Our starting design is a nanobody for which the model cannot settle on a position against the target, a quercetin dioxygenase-like cupin family protein from Actinomycetes.

Here is the nanobody: QVQLQESGGGLVQAGGSLRLSCAASEHNLDINIVGWFRQAPGKEREFVAAIQLFNGKTYYADSVKGRFTISRDNAKRTQYLQMSSLKPEDTAVYYCAAGEGWFPSSLEGGYSYWGQGTQVTVSS

And here is the target: MDIELVTAADGELIDNGLLQIRIIEDGSNTGHRLGITEVRLGPAAAGPPQHLHRSHEETFYVVSGRVRFTSGQRHADLTAGGLVTAPIGVPHTFANPDTERGAVLLVTYTPDRYIGYFRDMARLDCGVDGLHESAYLELMSRYDTEPFPPR

Structure prediction before any mutation:
């Protein structure tokens, strides 16, 4: 087996204009032990509502810019070189507090399964009667993910 | 404490266009959804449109779908409602709203912060 190469021009892109997710390693080259995405946050971009995962951990490495991480009622801003680990069961979210500049995160998923959530979420908005609350919750549940605080 | 302020209302002839704006007084990371409601005289306040902030997904009442567009500029903490092909039935006070819920809601209970409203009048 050889090394696998993904250049800056490669990867599977999911872009909603406010947040761009580039799937760099979907786990197919890691025996499904590790997934990796690059997340680009525009100026003042909100991240997802606060949530937690029951079956995977995440790490968030700040490649550039400033990212605010929140867990519960606590938060901290990190810049390039900083890392946040979100262990299984620990609530978290992130946002870009800078109104003028973007930020970039490298995110890891152990194991990789949660990568499928991004693909499935992108397909939910298909121009039918809009997105229903139950569809969001059902999708999150399929990926062992829960809102925080609990609903 | 977040305060919302609408602007851009006014008088317009049927078939015309208006753009409403709503600015928030401060950044609030707990806000996940923003939207617009309207209330015609003698009627209950009704849902118009919403946008979920982190994924940009939009939701519209059937009565405005295809004619109205909601958008958001997070850096300015401002949402917009672009209204076109206006009808006399669109005459109402328009309220902007913001909420902390996980997903867009067409119910008023999904929103914690409300503007004071801006009048839109569509003449025949």
């Amino acid at each position: 087996m050889d090394i696998e190469l993904v250049t800056a021009a490669d990867g599977e892109l999911i872009d909603n204009g406010l947040l761009q997710i580039r799937i760099i390693e979907d786990g197919s080259n890691t025996g499904h032990r590790l997934g990796i995405t690059e997340v680009r946050l525009g100026p003042a971009a909100a991240g997802p509502p606060q949530h937690l995962h029951r079956s995977h951990e995440e790490t968030f490495y700040v490649v550039s810019g400033r990212v605010r991480f929140t867990s519960g009622q606590r938060h901290a801003d990190l810049t390039a070189g900083g890392l946040v680990t979100a262990p299984i069961g620990v609530p978290h979210t992130f946002a870009n507090p800078d109104t003028e500049r973007g930020a970039v995160l490298l995110v890891t998923y152990t194991p990789d399964r949660y990568i499928g959530y991004f693909r499935d979420m992108a397909r939910l908005d298909c121009g039918v009667d809009g997105l229903h609350e139950s569809a969001y919750l059902e999708l999150m549940s399929r990926y062992d993910t829960e809102p925080f605080p609990p609903r | 404490q977040v305060q919302l302020q609408e602007s851009g209302g006014g008088l317009v002839q049927a078939g015309g266009s208006l753009r409403l704006s709503c600015a928030a007084s401060e950044h609030n990371l707990d806000i996940n959804i923003v939207g617009w409601f309207r209330q015609a005289p003698g009627k209950e306040r009704e849902f118009v449109a919403a946008i979920q902030l982190f994924n940009g997904k939009t939701y519209y009442a059937d009565s405005v779908k295809g004619r109205f567009t909601i958008s958001r500029d997070n850096a300015k903490r401002t949402q917009y409602l672009q209204m076109s092909s206006l009808k006399p039935e669109d005459t109402a006070v328009y309220y902007c709203a913001a909420g902390e819920g996980w997903f867009p809601s067409s119910l008023e209970g999904g929103y914690s912060y409300w503007g004071q409203g801006t009048q839109v009048t569509v003449s025949s």

Every structure and every effect on binding here is computed by a prediction model rather than measured. Residues are numbered sequentially along each chain, without an antibody scheme.

## Candidate 1: F54M

We begin in CDR2 with F54M, and predicted affinity decreases. A flexible methionine replaces an aromatic ring, but neither version docks reliably, so contacts cannot tell us why. The start remains our working design.

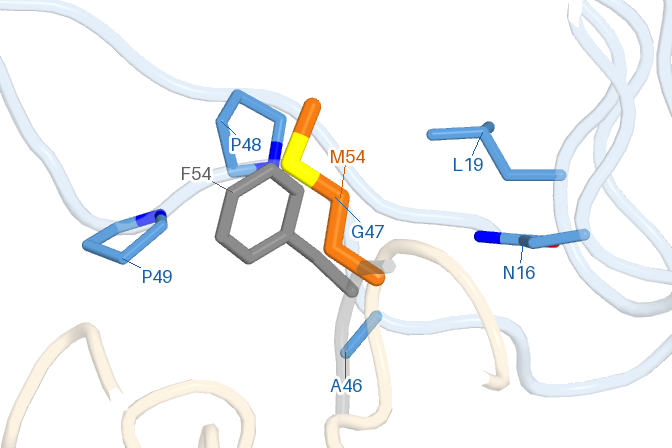
F54M, with the old side chain gray, the new one orange, and target N16, L19 and A46 to P49 blue. These views use one predicted model apiece and draw its polar contacts as dashes; only those that persist from model to model count as bonds in the text.

## Candidate 2: F54S

F54S is also expected to hurt. With a small, polar serine here, the placement stays uncertain and again offers no explanation. We keep phenylalanine.

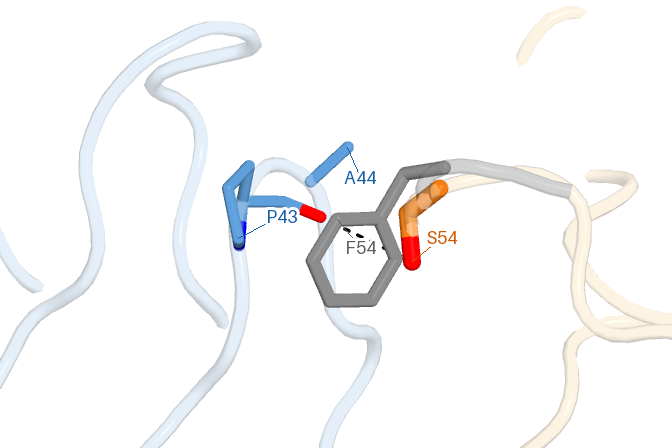
F54S near target P43 and A44, with the old binder laid onto the new pose.

## Candidate 3: F54W+K57I+W102Y

With F54W+K57I+W102Y, computed binding goes up sharply, and this becomes the working design. Now we have an interface to read. In CDR2, W54 rests against target L19, G47 and P48, while I57 meets target L124 and C126. In CDR3, Y102 lies against target P49 and P147. These largely nonpolar surfaces plausibly suit rings and isoleucine, though we cannot credit any one substitution.

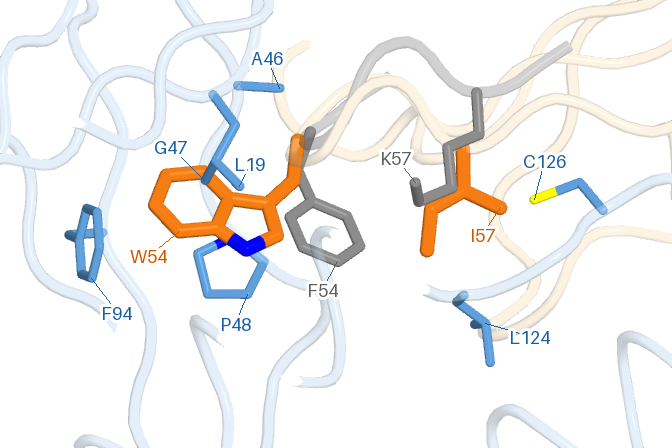
F54W and K57I among target L19, G47, P48, L124 and C126.

## Candidate 4: N55S+G56S+F103Y

N55S+G56S+F103Y is predicted to bind worse, so we leave it. Binder position 55 loses its backbone hydrogen bond to target N16 and its contact with target M121, while 56 stays peripheral. In CDR3, Y103 keeps target E133, Y136 and L137 but gives up M140, P147 and R151. Either set of losses could be responsible.

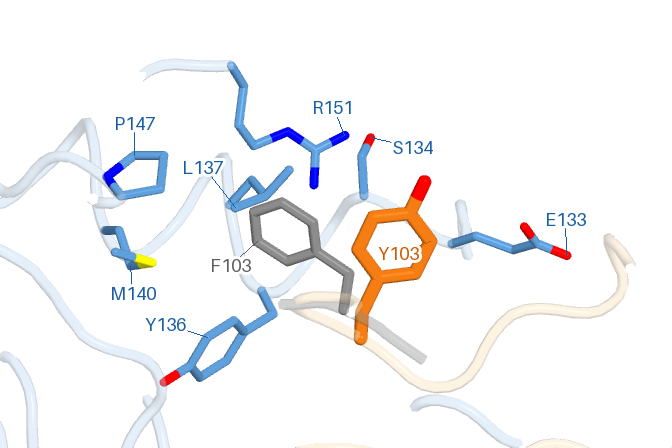
F103Y beside target E133, Y136, L137, M140, P147 and R151.

## Candidate 5: L29Y

Moving to CDR1, L29Y is expected to hurt, and we keep leucine. It sits against target A95 and P97, whereas tyrosine turns to target R68 and H75, hydrogen bonding to the arginine. That bond apparently does not repay the rearrangement, which also parts binder Q52 from target Y136.

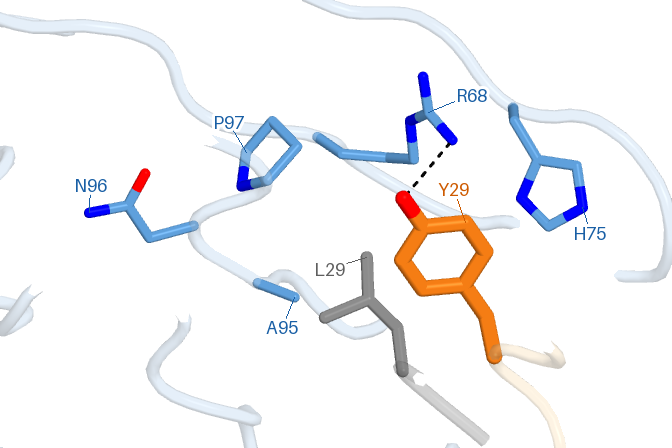
L29Y with target R68, H75, A95 and P97.

## Candidate 6: Y59E

With Y59E, predicted affinity decreases steeply. This CDR2 tyrosine lies against target D129 and H132, hydrogen bonding to D129 and the backbone of target G130. Glutamate holds none of these, and the binder shifts. Losing the ring and bringing a negative charge toward an aspartate may both contribute. Tyrosine stays.

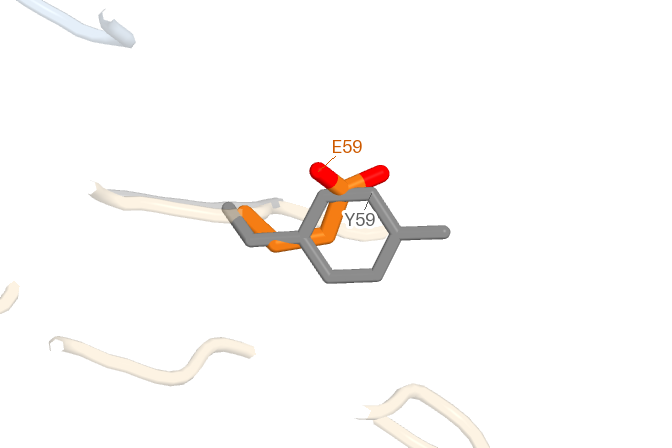
Y59E, with the old binder laid onto the new pose and no target residue near enough to draw.

## Candidate 7: L53F+Y59L+P104A

L53F+Y59L+P104A is predicted to bind much worse and is dropped. Binder L59 still touches target D129 and G130, but its side chain cannot hydrogen bond. Binder F53 only grazes the target, as leucine does, and A104 loses proline's light contact with target E133 and Y136. The pose moves, taking binder W54 off target L19.

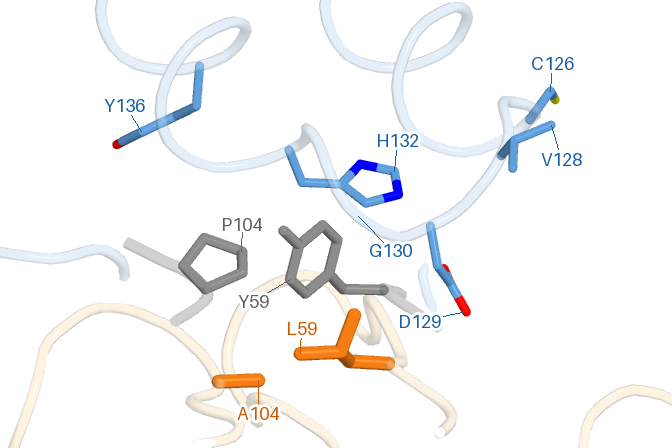
Y59L and P104A with target D129, G130, H132 and Y136.

## Candidate 8: L53G

For L53G, computed binding goes down a long way. Leucine merely brushes target L18 and A46, yet with glycine the binder has no dependable placement. Such light contacts hardly explain that; perhaps glycine loosens the loop that presents binder W54. We retain leucine.

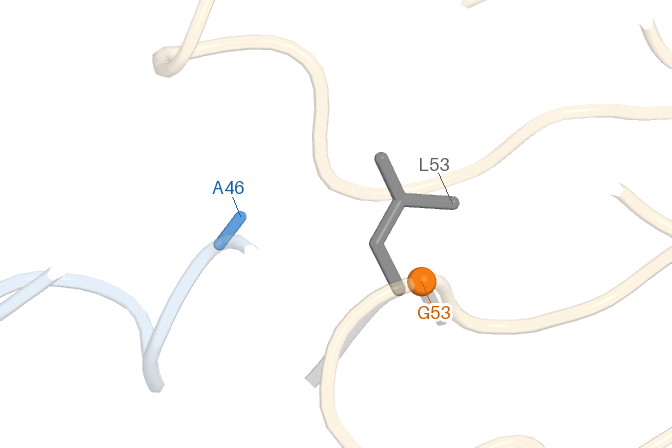
L53G next to target A46.

## Candidate 9: L29M+T58N+Y59L

L29M+T58N+Y59L is expected to hurt badly, and the working design stands. Binder M29 keeps target A95 and trades P97 for R68. In a shifted pose, neither N58 nor L59 holds onto the target. Every candidate so far that replaces Y59 suffers heavily, which casts suspicion on that substitution here.

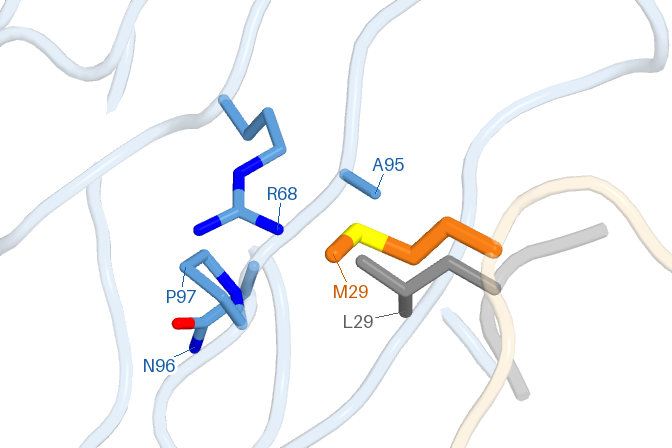
L29M with target R68, A95, N96 and P97.

## Candidate 10: G56P

With G56P, predicted affinity decreases greatly, so glycine stays. Glycine skims target N16 and L18. Proline presses closer to N16, but the binder moves, gaining a salt bridge from its K65 to target D129 while H27, I51 and Q52 lose target contacts. Proline's restricted backbone may distort this CDR2 turn.

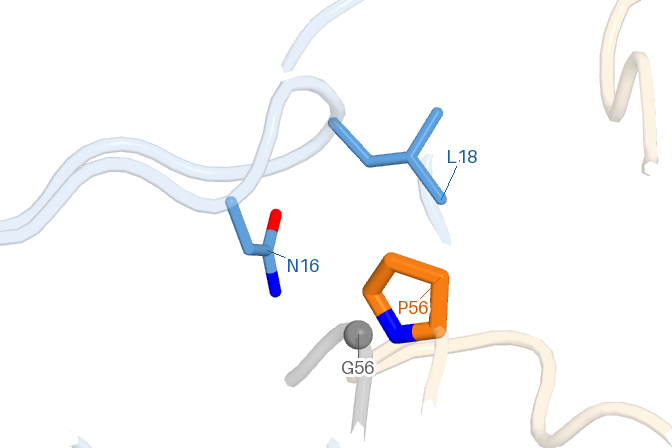
G56P beside target N16 and L18.

## Candidate 11: W54Y+N55G+Y102W

W54Y+N55G+Y102W is predicted to bind far worse, and we set it aside. Binder Y54 keeps tryptophan's partners and adds target F94, and W102 still meets target P49 and P147. Binder G55 retains its backbone hydrogen bond but loses target M121. These modest changes do not account for so large a drop.

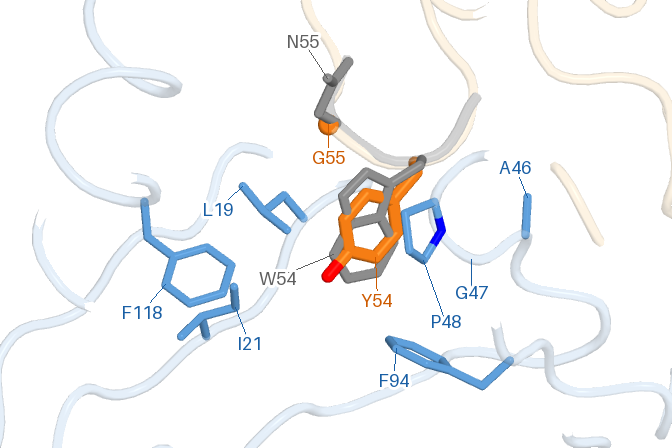
W54Y and N55G with target L19, G47, P48 and F94.

## Candidate 12: L29G+T58V+Y102N

Computed binding goes down sharply for L29G+T58V+Y102N, which we discard. Binder position 29 lets go of target A95 and P97, position 58 remains marginal, and N102 keeps target P49 but loses P147. A likely cost is the nonpolar surface removed from both CDR1 and CDR3.

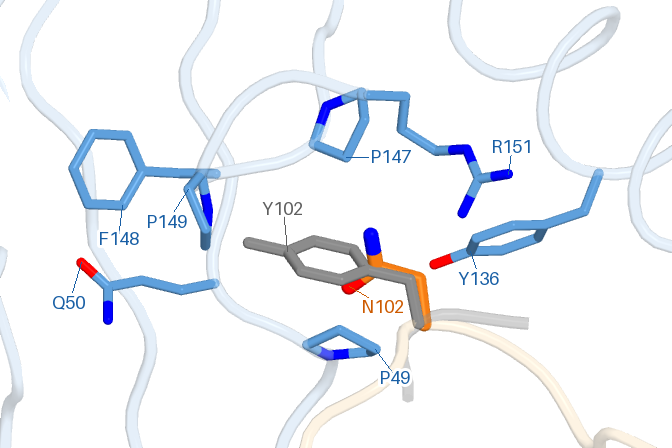
Y102N with target P49, Y136 and P147.

## Candidate 13: L29I+N32E+S106V

L29I+N32E+S106V is expected to hurt severely and is not kept. In the working design, L29 touches target A95 and P97, N32 touches target P49, and S106 has no lasting partner. The candidate cannot be placed reliably. A charge beside P49 might be unwelcome, but we cannot separate the three substitutions.

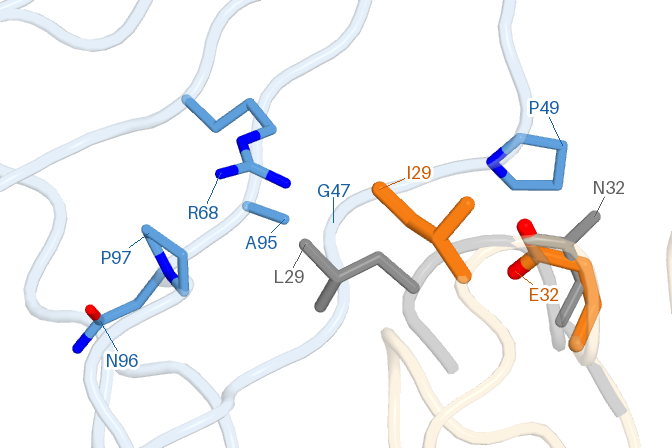
L29I and N32E with target P49, A95 and P97.

## Candidate 14: W54N

With W54N alone, predicted affinity decreases dramatically. The broad ring against target L19, G47 and P48 becomes a small polar amide, and the defined pose disappears. This suggests that the patch needs a large nonpolar face, and we keep tryptophan.

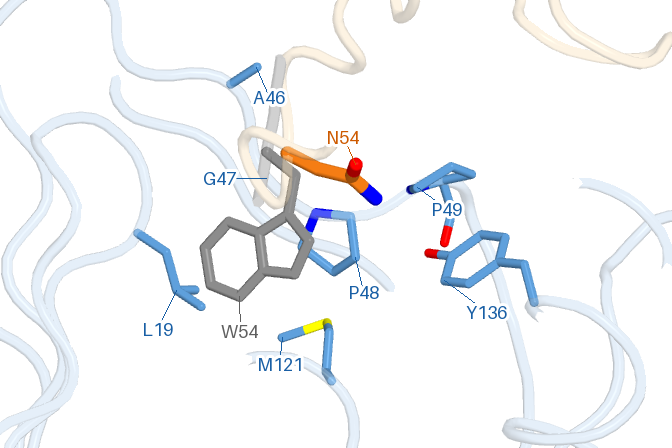
W54N laid onto the earlier design's pose, with target L19, G47, P48 and P49.

## Candidate 15: I51T

I51T is predicted to bind better and becomes the working design. Notice that threonine gives up isoleucine's contact with target L18. Instead, binder L53 forms a backbone-to-backbone hydrogen bond with L18, and binder L29 gains target A44 and N96. The smaller side chain may let CDR2 settle differently, outweighing losses such as the hydrogen bond from binder N55 to target N16.

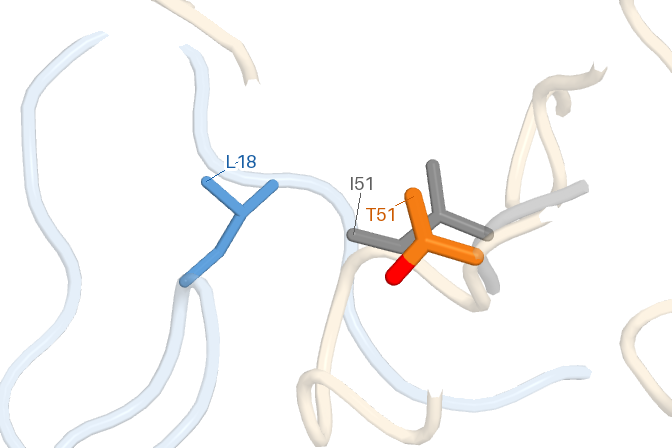
I51T beside target L18.

## Candidate 16: S105N

S105N, in CDR3, is expected to help, and we carry it forward. Serine has no stable partner, whereas the longer asparagine reaches target E133. Binder I57 and Y59 gain target L131 and E133 respectively, and binder T58 pairs its backbone with L131. Together these may outweigh binder F103 leaving target Y136.

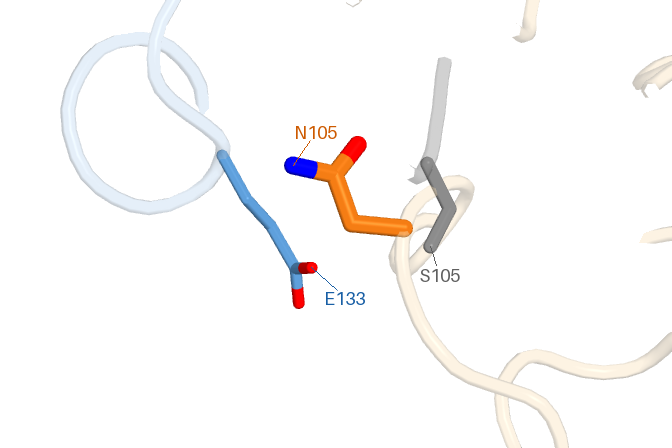
S105N beside target E133.

## What the predictions favor

The best design overall carries I51T+F54W+K57I+W102Y+S105N. It has a confidently modelled interface and is predicted to bind far better than the start.

Its sequence is: QVQLQESGGGLVQAGGSLRLSCAASEHNLDINIVGWFRQAPGKEREFVAATQLWNGITYYADSVKGRFTISRDNAKRTQYLQMSSLKPEDTAVYYCAAGEGYFPNSLEGGYSYWGQGTQVTVSS

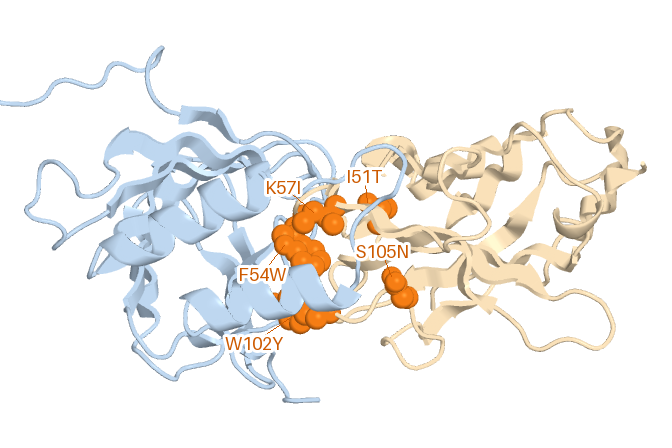
The whole final complex, with the target pale blue, the binder pale orange and side chains that differ from the start as orange spheres.

So what does this target want? The predictions favor aromatic side chains on its proline-rich loop and nearby helix. Binder W54 covers target L19, G47 to P49 and Y136. Binder Y102 spans target P49, Y136, L137, M140 and P147, hydrogen bonding to H51 and the P49 backbone. Beside it, binder F103, P104 and N105 gather around target E133.

They also favor a CDR2 that pairs its backbone with target L18, L19 and L131, with threonine at 51, nonpolar isoleucine at 57, and tyrosine at 59, now lying along target L131 to E133. In CDR1, leucine at 29 suits the patch around target A95 and P97.

On the evidence of single substitutions, the predictions steer us away from small polar residues at binder position 54, glutamate at 59, tyrosine at 29, and changes likely to disturb the shape of CDR2, namely glycine at 53 and proline at 56.